# Nanobody design review: a bacterial DUF2007 domain-containing protein

Target sequence: MATSRGDDELVELAVAPNEVVAALWRGVLEEAGIPVLVKVLGLGHAYWSTFAAEHALYVRRRDSARARELLEALETEP

Starting nanobody, numbered sequentially: EVQLVESGGGVVQPGGSLRLSCAASGFTISSHSMSWVRQAPGKGPEWVSSILWRGNTKLYADSVKGRFTISRDNSKNTLYLQMNSLRPEDTALYYCAKEAGLYGKEFYSSQGTLVTVSS

Co-folded model of the target and the binder:
């Protein structure tokens, strides 16, 4: 059972729609000093390339606010 | 319709330079964050560089800092990647991407242009 206690616990930051967006987000976050764990989602990824599969990104809780801010900076939305 | 079309790839010797171009249509590049991503043969995609729409902040992967420069020319609606001091490990398919923000709904990428660095 995963726990979300404490600043060192991994929490889900976001789900990237494909491998390219996951690599982009991971790269930006890691460049800013935020370690990222990436999990490929879906039971059917053995039949598909990982390219099209959704990817969940996890960061430590202590990094989650800063990580979200960085990913939001990639958007045009107000 | 959003489209991104790159050009400028090719074969170059180690230490050489190339400039990639990514012409955008269907949106104004100055109003969006833009990125370059590359994928080496047999490997997963790797983020290279981004230019943020607010403040024109430029971000680079450690592997390319000091060698690559991202820029855009708003009058031509075109994104650029100037690649200097190229190394064999820079060999990859390079493509540009429009916005890859947290919500993902507006992600668009080009098909890519091949850069081969070999003697």
């Amino acid at each position: 059972m995963a726990t979300s206690r404490g600043d060192d616990e991994l929490v889900e930051l976001a789900v990237a729609p494909n491998e390219v967006v996951a690599a982009l987000w991971r790269g930006v976050l890691e460049e800013a000093g935020i370690p990222v764990l990436v999990k490929v989602l879906g039971l059917g990824h053995a039949y598909w390339s990982t390219f099209a599969a959704e990817h969940a990104l996890y960061v430590r809780r202590r990094d989650s606010a800063r990580a979200r801010e960085l990913l939001e900076a990639l958007e045009t939305e107000p | 319709e959003v489209q991104l079309v790159e050009s400028g790839g090719g074969v170059v010797q180690p230490g050489g330079s190339l400039r990639l171009s990514c012409a955008a249509s269907g949106f104004t590049i100055s109003s969006h964050s833009m990125s370059w991503v590359r994928q080496a043969p047999g490997k997963g995609p790797e983020w290279v560089s981004s230019i943020l729409w607010r403040g024109n902040t430029k971000l680079y992967a450690d592997s390319v800092k000091g060698r690559f420069t991202i820029s855009r020319d708003n009058s031509k609606n075109t994104l650029y990647l100037q690649m200097n001091s190229l190394r064999p490990e820079d060999t990859a398919l390079y493509y540009c991407a429009k916005e890859a923000g947290l919500y993902g709904k507006e992600f668009y990428s080009s098909q890519g242009t091949l850069v081969t660095v070999s003697s």

All structures and changes in binding described here were computed, not measured.

## CDR3 and the CDR1 and CDR2 contacts

Round 1. Given Y103F and F107S, the starting binder was predicted to bind much worse. F103 still lay against target E75, but serine gave up the contact F107 had made with target V20 and V21. Uncovering those valines with nothing in return may have been costly, though the substitutions were not tested separately.

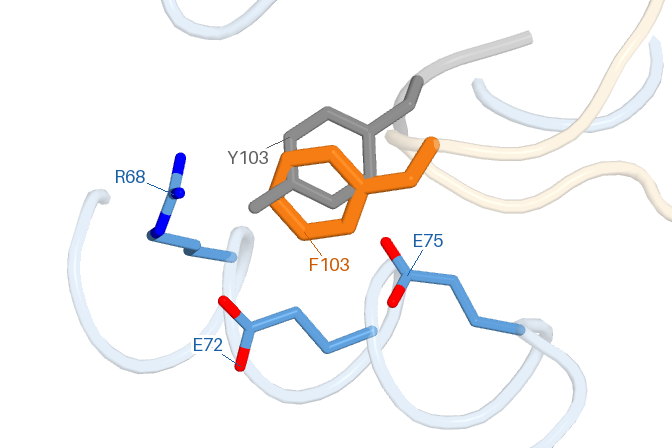
Y103F beside target R68, E72 and E75, with the old side chain gray, the new one orange and target residues blue. Throughout, dashed lines are the polar contacts of just the one model drawn; only those that persist from model to model count as bonds in the text.

Round 2. S35W with L102K was expected to lower affinity sharply. S35 had rested on target L24, and L102 against target A14, R68 and L71. The variant could not be placed reliably, so crowding by tryptophan and a poor fit for charged lysine were only possible explanations.

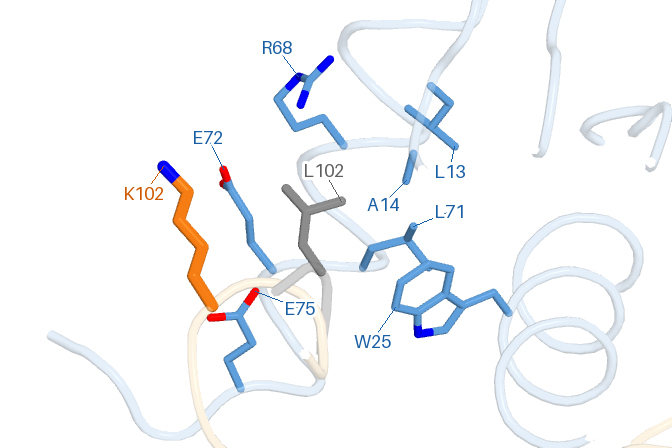
L102K, laid onto the earlier pose, near target A14, R68 and L71.

Round 3. In the W53S and A100P variant, the binder's predicted hold was weaker. Serine lost the tryptophan's hydrogen bond to the target E75 backbone and its contact with target T76. Proline, which has no backbone NH, touched target V21 but dropped the backbone hydrogen bond from A100 to target W25.

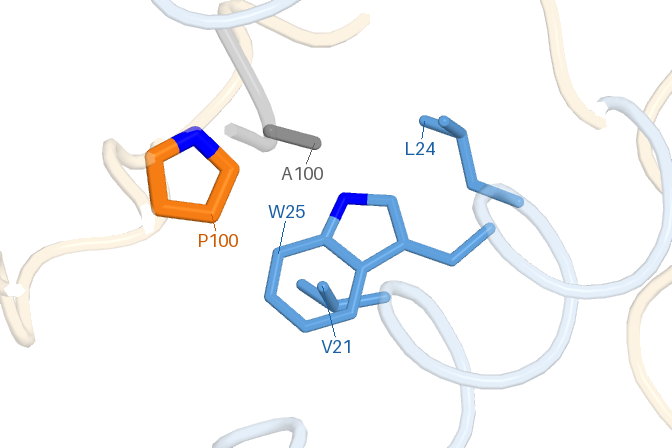
A100P with target V21, L24 and W25.

Round 4. Given W53A and L102I, the binder was predicted to bind about as before. Isoleucine preserved the leucine's contacts, including the backbone hydrogen bond to target E75. Alanine lost those of W53, while binder L52 gained target L74. The tryptophan thus seemed dispensable in this pairing. The starting sequence remained the working design.

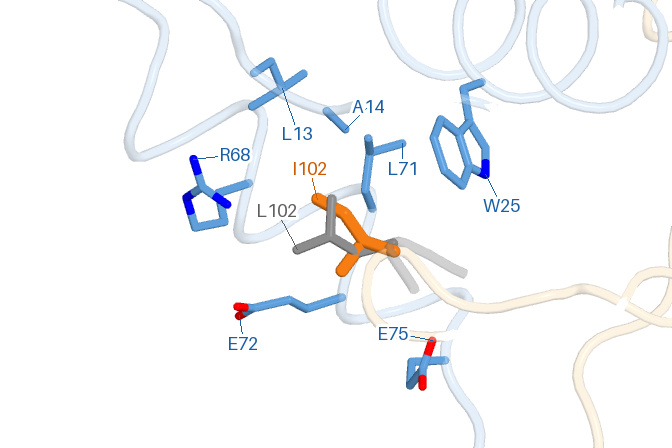
L102I among target A14, R68, L71 and E75.

## The face toward target L24, V28 and A73

Round 5. S35Y with L52F was expected to reduce affinity greatly. The original residues had met target L24 and A73, respectively, and no dependable binding mode emerged for the variant. As in round 2, a large ring replaced S35, suggesting limited room there.

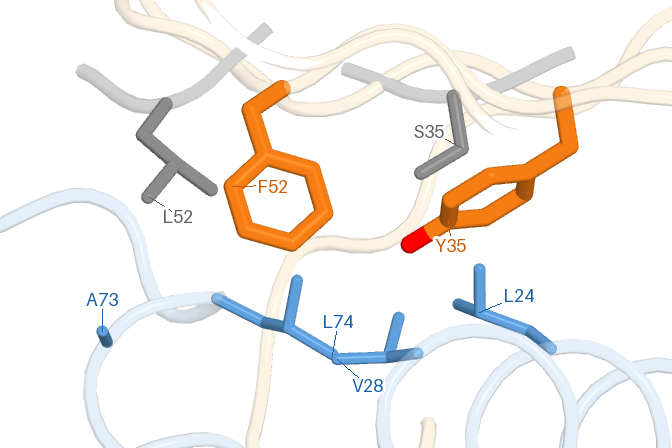
L52F and S35Y with target L24, V28, A73 and L74.

Round 6. In the S35M and L102R variant, the modelled hold was far weaker. The binder shifted, and M35 met target V20 instead of L24. R102 formed a salt bridge with target E72 but sat near the like charge of target R68 and lost the leucine's packing. The ion pair apparently could not offset these disturbances.

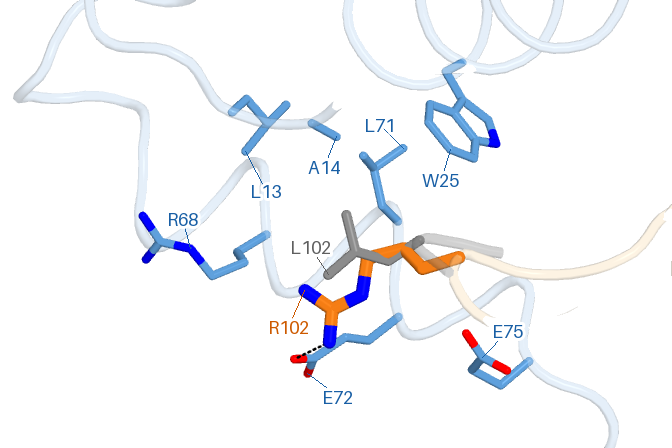
L102R near target R68, E72 and E75.

Round 7. With L52P and R54K, the binder was predicted to bind worse. Proline only grazed target A73, where leucine had sat firmly, and neither residue at 54 engaged the target steadily. Binder W53 gained target P78, but looser packing or proline's backbone constraint may have outweighed that.

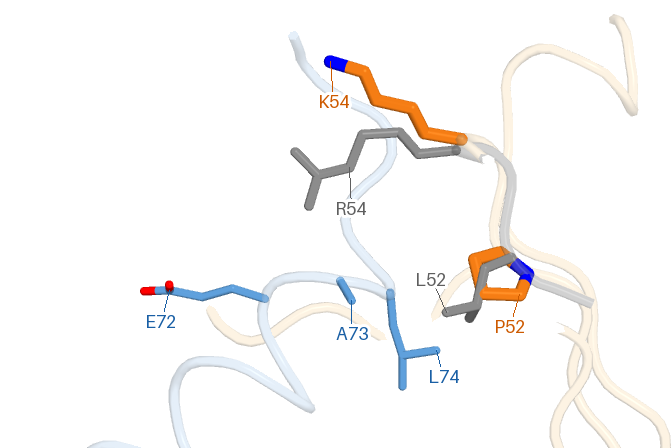
L52P and R54K with target E72, A73 and L74.

## CDR3 beside target V21 and W25

Round 8. L59F with G101M was expected to lower affinity substantially. Position 59 exchanged a glancing contact with target V28 for equally light ones with E31 and L70, and M101 merely brushed target W25 and E75. Binder L102 gained packing on those last two, but Y103 left target E75, and the backbone hydrogen bonds from D62 to target E31 and A100 to target W25 disappeared. Replacing the flexible glycine may have distorted CDR3.

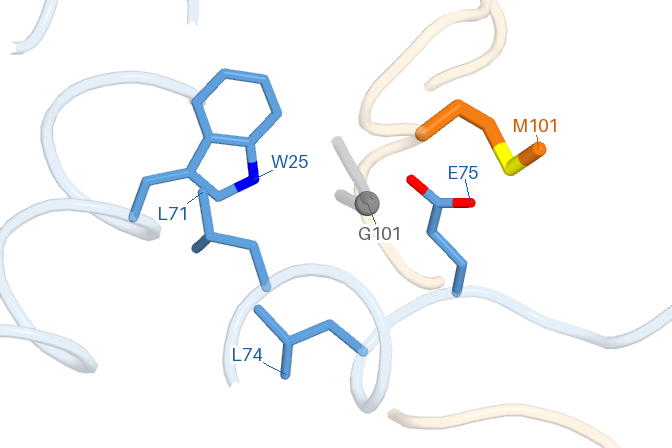
G101M among target W25, L71, L74 and E75.

Round 9. In the H32V and F107W variant, the computed hold was weaker. Valine kept the contact with target T76, tryptophan added target L24 to V20 and V21, and binder L52 gained target L74. These contacts did not explain the decline.

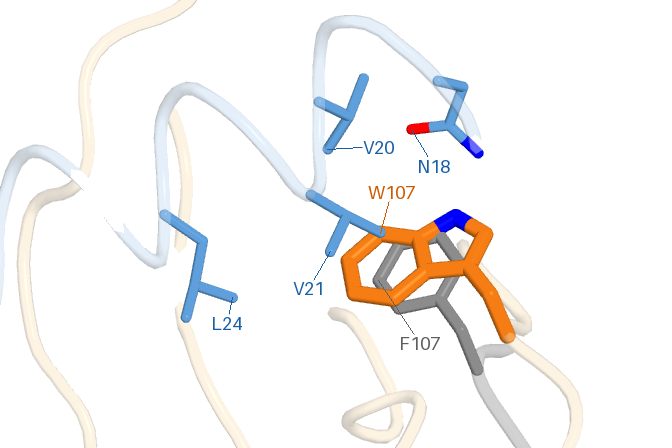
F107W with target N18, V20, V21 and L24.

Round 10. Given R54P and A100P, the binder was predicted to bind much worse. Position 54 still had no lasting partner, and P100 again traded the hydrogen bond to target W25 for contact with V21. Binder W53 lost its bond to the target E75 backbone, although binder V37 and L52 gained target L24 and L74. Two prolines may have held the loops in shapes unsuited to hydrogen bonding.

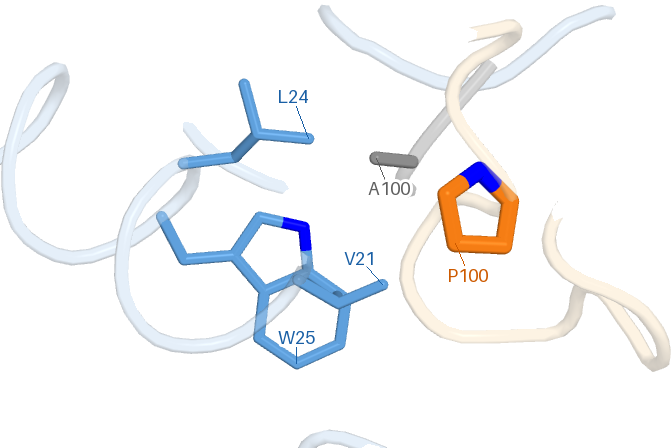
A100P beside target V21, L24 and W25.

## CDR2 and its neighboring strands

Round 11. S35G with L59I was expected to weaken affinity severely. Isoleucine sat more firmly on target V28 and binder L102 reached target E72, but glycine abandoned target L24. Binder D62 also lost its hydrogen bond to target E31, and Y95 its contact with target V20. Both larger and smaller residues at 35 had now fared badly, suggesting serine fitted well, though each came with another substitution.

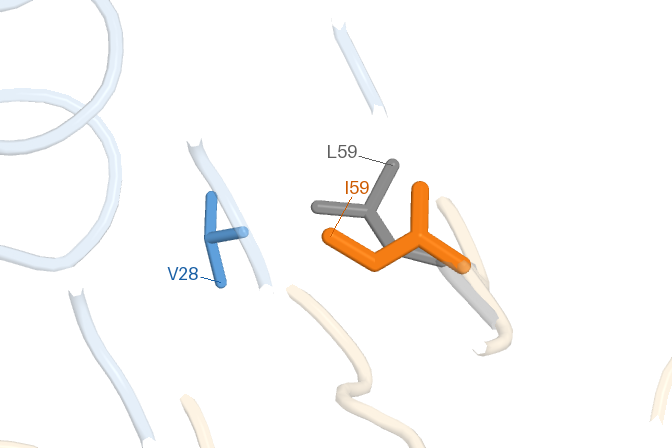
L59I beside target V28.

Round 12. In the S31R and L52F variant, the predicted grip was weaker. R31 made a backbone hydrogen bond to target T76, which serine had only skimmed, and F52 spread from target A73 onto L70 and L74 as well. Nothing in these added contacts accounted for the result.

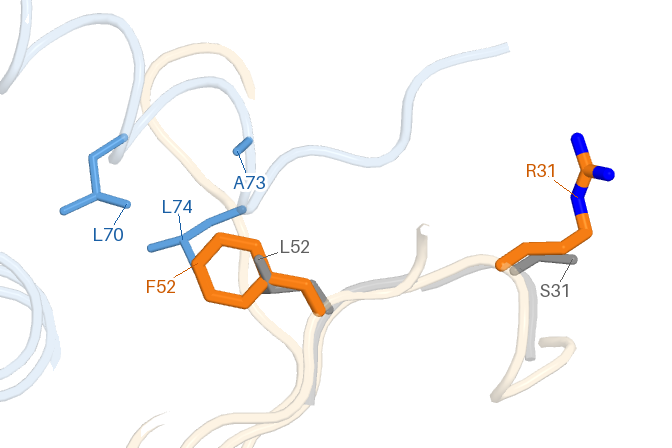
L52F and S31R with target L70, A73 and L74.

Round 13. With L52I and W53S, the binder was predicted to bind less well. Position 52 moved from target A73 to V28 and L74, while serine again lost target E75 and T76. The whole binder shifted, its S33 leaving target L74 and its P45 exchanging target E19 and V20 for F51. The new contacts apparently did not repay the losses, and the working design was still the starting sequence.

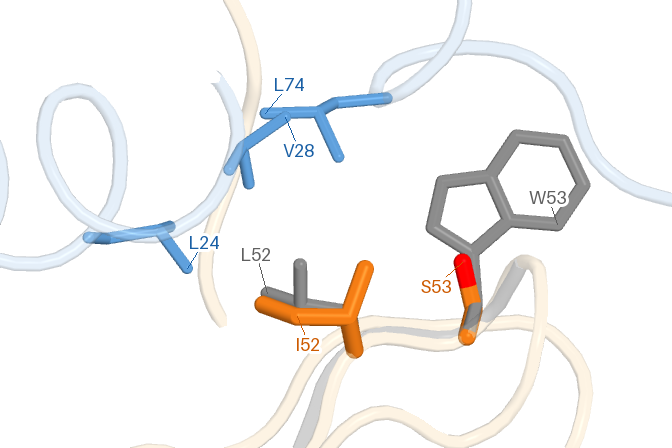
L52I and W53S near target L24, V28 and L74, with the old binder laid onto the new pose.

## The target stretch from R68 to T76

Round 14. S33A with F107R was expected to raise affinity, and the pair entered the working design. S33 had hydrogen-bonded to the target A73 backbone. Alanine instead paired backbone to backbone with target L74 and kept its packing there. R107 only brushed target V20 and V21, which phenylalanine had covered, but the binder moved so that its W47 took up target V20 and A23 and its P45 reached target F51. The main-chain pairing and the alternative cover for V20 may explain the gain, though neither substitution could be credited alone.

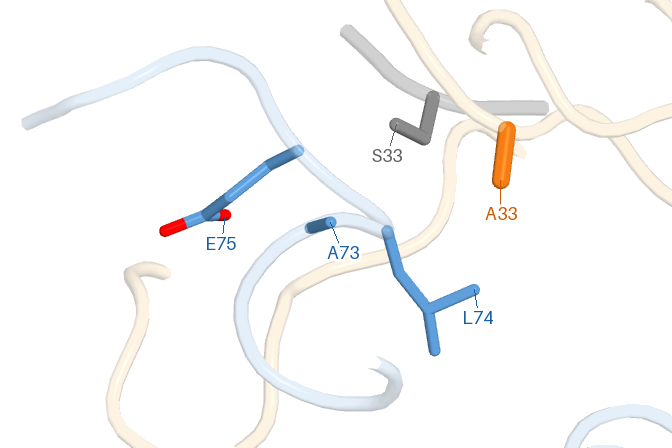
S33A with target A73, L74 and E75.

Round 15. In the S31N and W53T variant, the modelled hold was stronger than that of the new working design, and both were kept. Where S31 had scarcely reached target T76, N31 formed hydrogen bonds with it, including one between backbones. Threonine retained the bond to the target A73 backbone that W53 made in this pose and added packing on target L74, consistent with its having both a hydroxyl and a methyl group. Binder Y103 also gained packing and a hydrogen bond with target R68, and R107 settled on target V21. A closer fit along the target's main chain was a plausible cause.

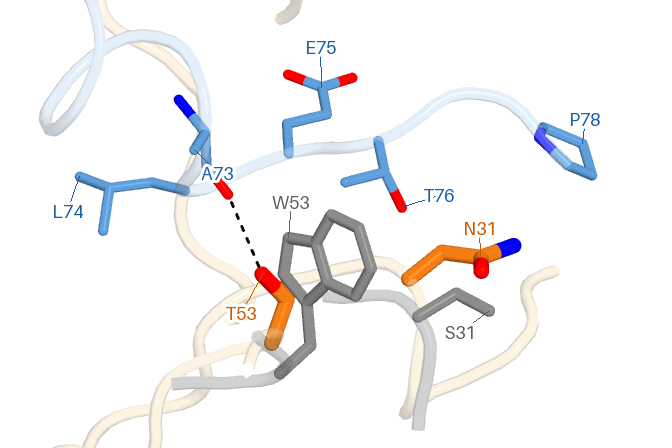
W53T and S31N with target A73, L74, E75, T76 and P78.

Round 16. Given T53G and L102I, the working design was predicted to bind worse, so neither was adopted. Glycine lost the threonine's contacts with target A73 and L74, and binder N31 lost its main-chain pairing with target T76. Isoleucine kept target L71 and E72 but exchanged target W25 and R68 for A14. Round 4 had tolerated L102I, which pointed toward T53G, although that was in a different pose.

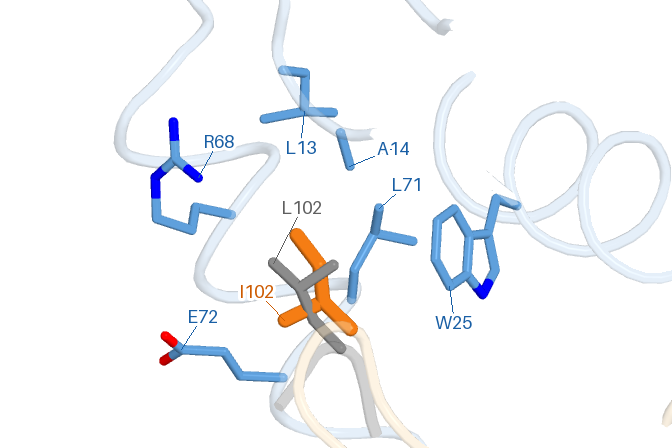
L102I among target A14, W25, R68, L71 and E72.

## What the target wants from a binder

The best design came from round 15, carried S31N, S33A, W53T and F107R, and was predicted to bind far better than the start, with a confidently modelled interface.

Its sequence: EVQLVESGGGVVQPGGSLRLSCAASGFTISNHAMSWVRQAPGKGPEWVSSILTRGNTKLYADSVKGRFTISRDNSKNTLYLQMNSLRPEDTALYYCAKEAGLYGKERYSSQGTLVTVSS

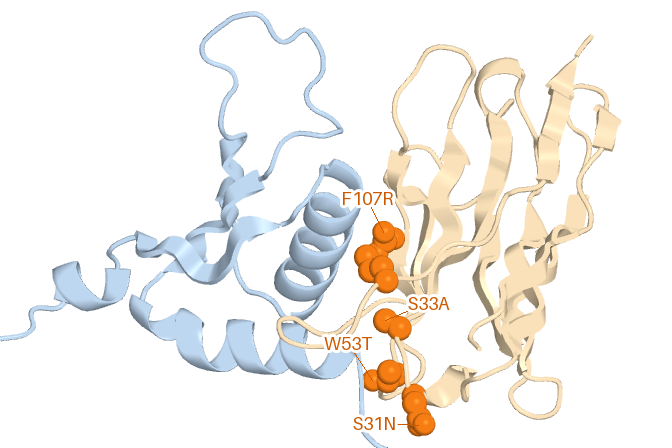
The whole final complex, with the target pale blue, the binder pale orange and side chains that differ from the start as orange spheres.

The predictions favored compact binder residues hydrogen-bonding to the target backbone from A73 to T76: asparagine at 31, alanine at 33 and threonine at 53. They also favored nonpolar cover for the target's helical surface, with binder V37 and W47 on target V20, W47 on target A23 and L24, and binder L52 and L59 on target V28. In CDR3, the preferred arrangement kept A100 and G101, placed an aliphatic L102 against target W25, R68, L71 and E72, and let Y103 hydrogen-bond to target R68. Position 107 did not need an aromatic ring in the shifted pose.

The predictions disfavored variants that replaced binder S35 with a bulky residue or glycine, put a positive charge at 102, enlarged G101, introduced proline at 52, 54 or 100, or had serine or glycine at 53. Every replacement of L52 also accompanied a predicted loss. Because all substitutions came in pairs, these preferences remain inferences, and added contacts alone were no reliable guide to better predicted binding.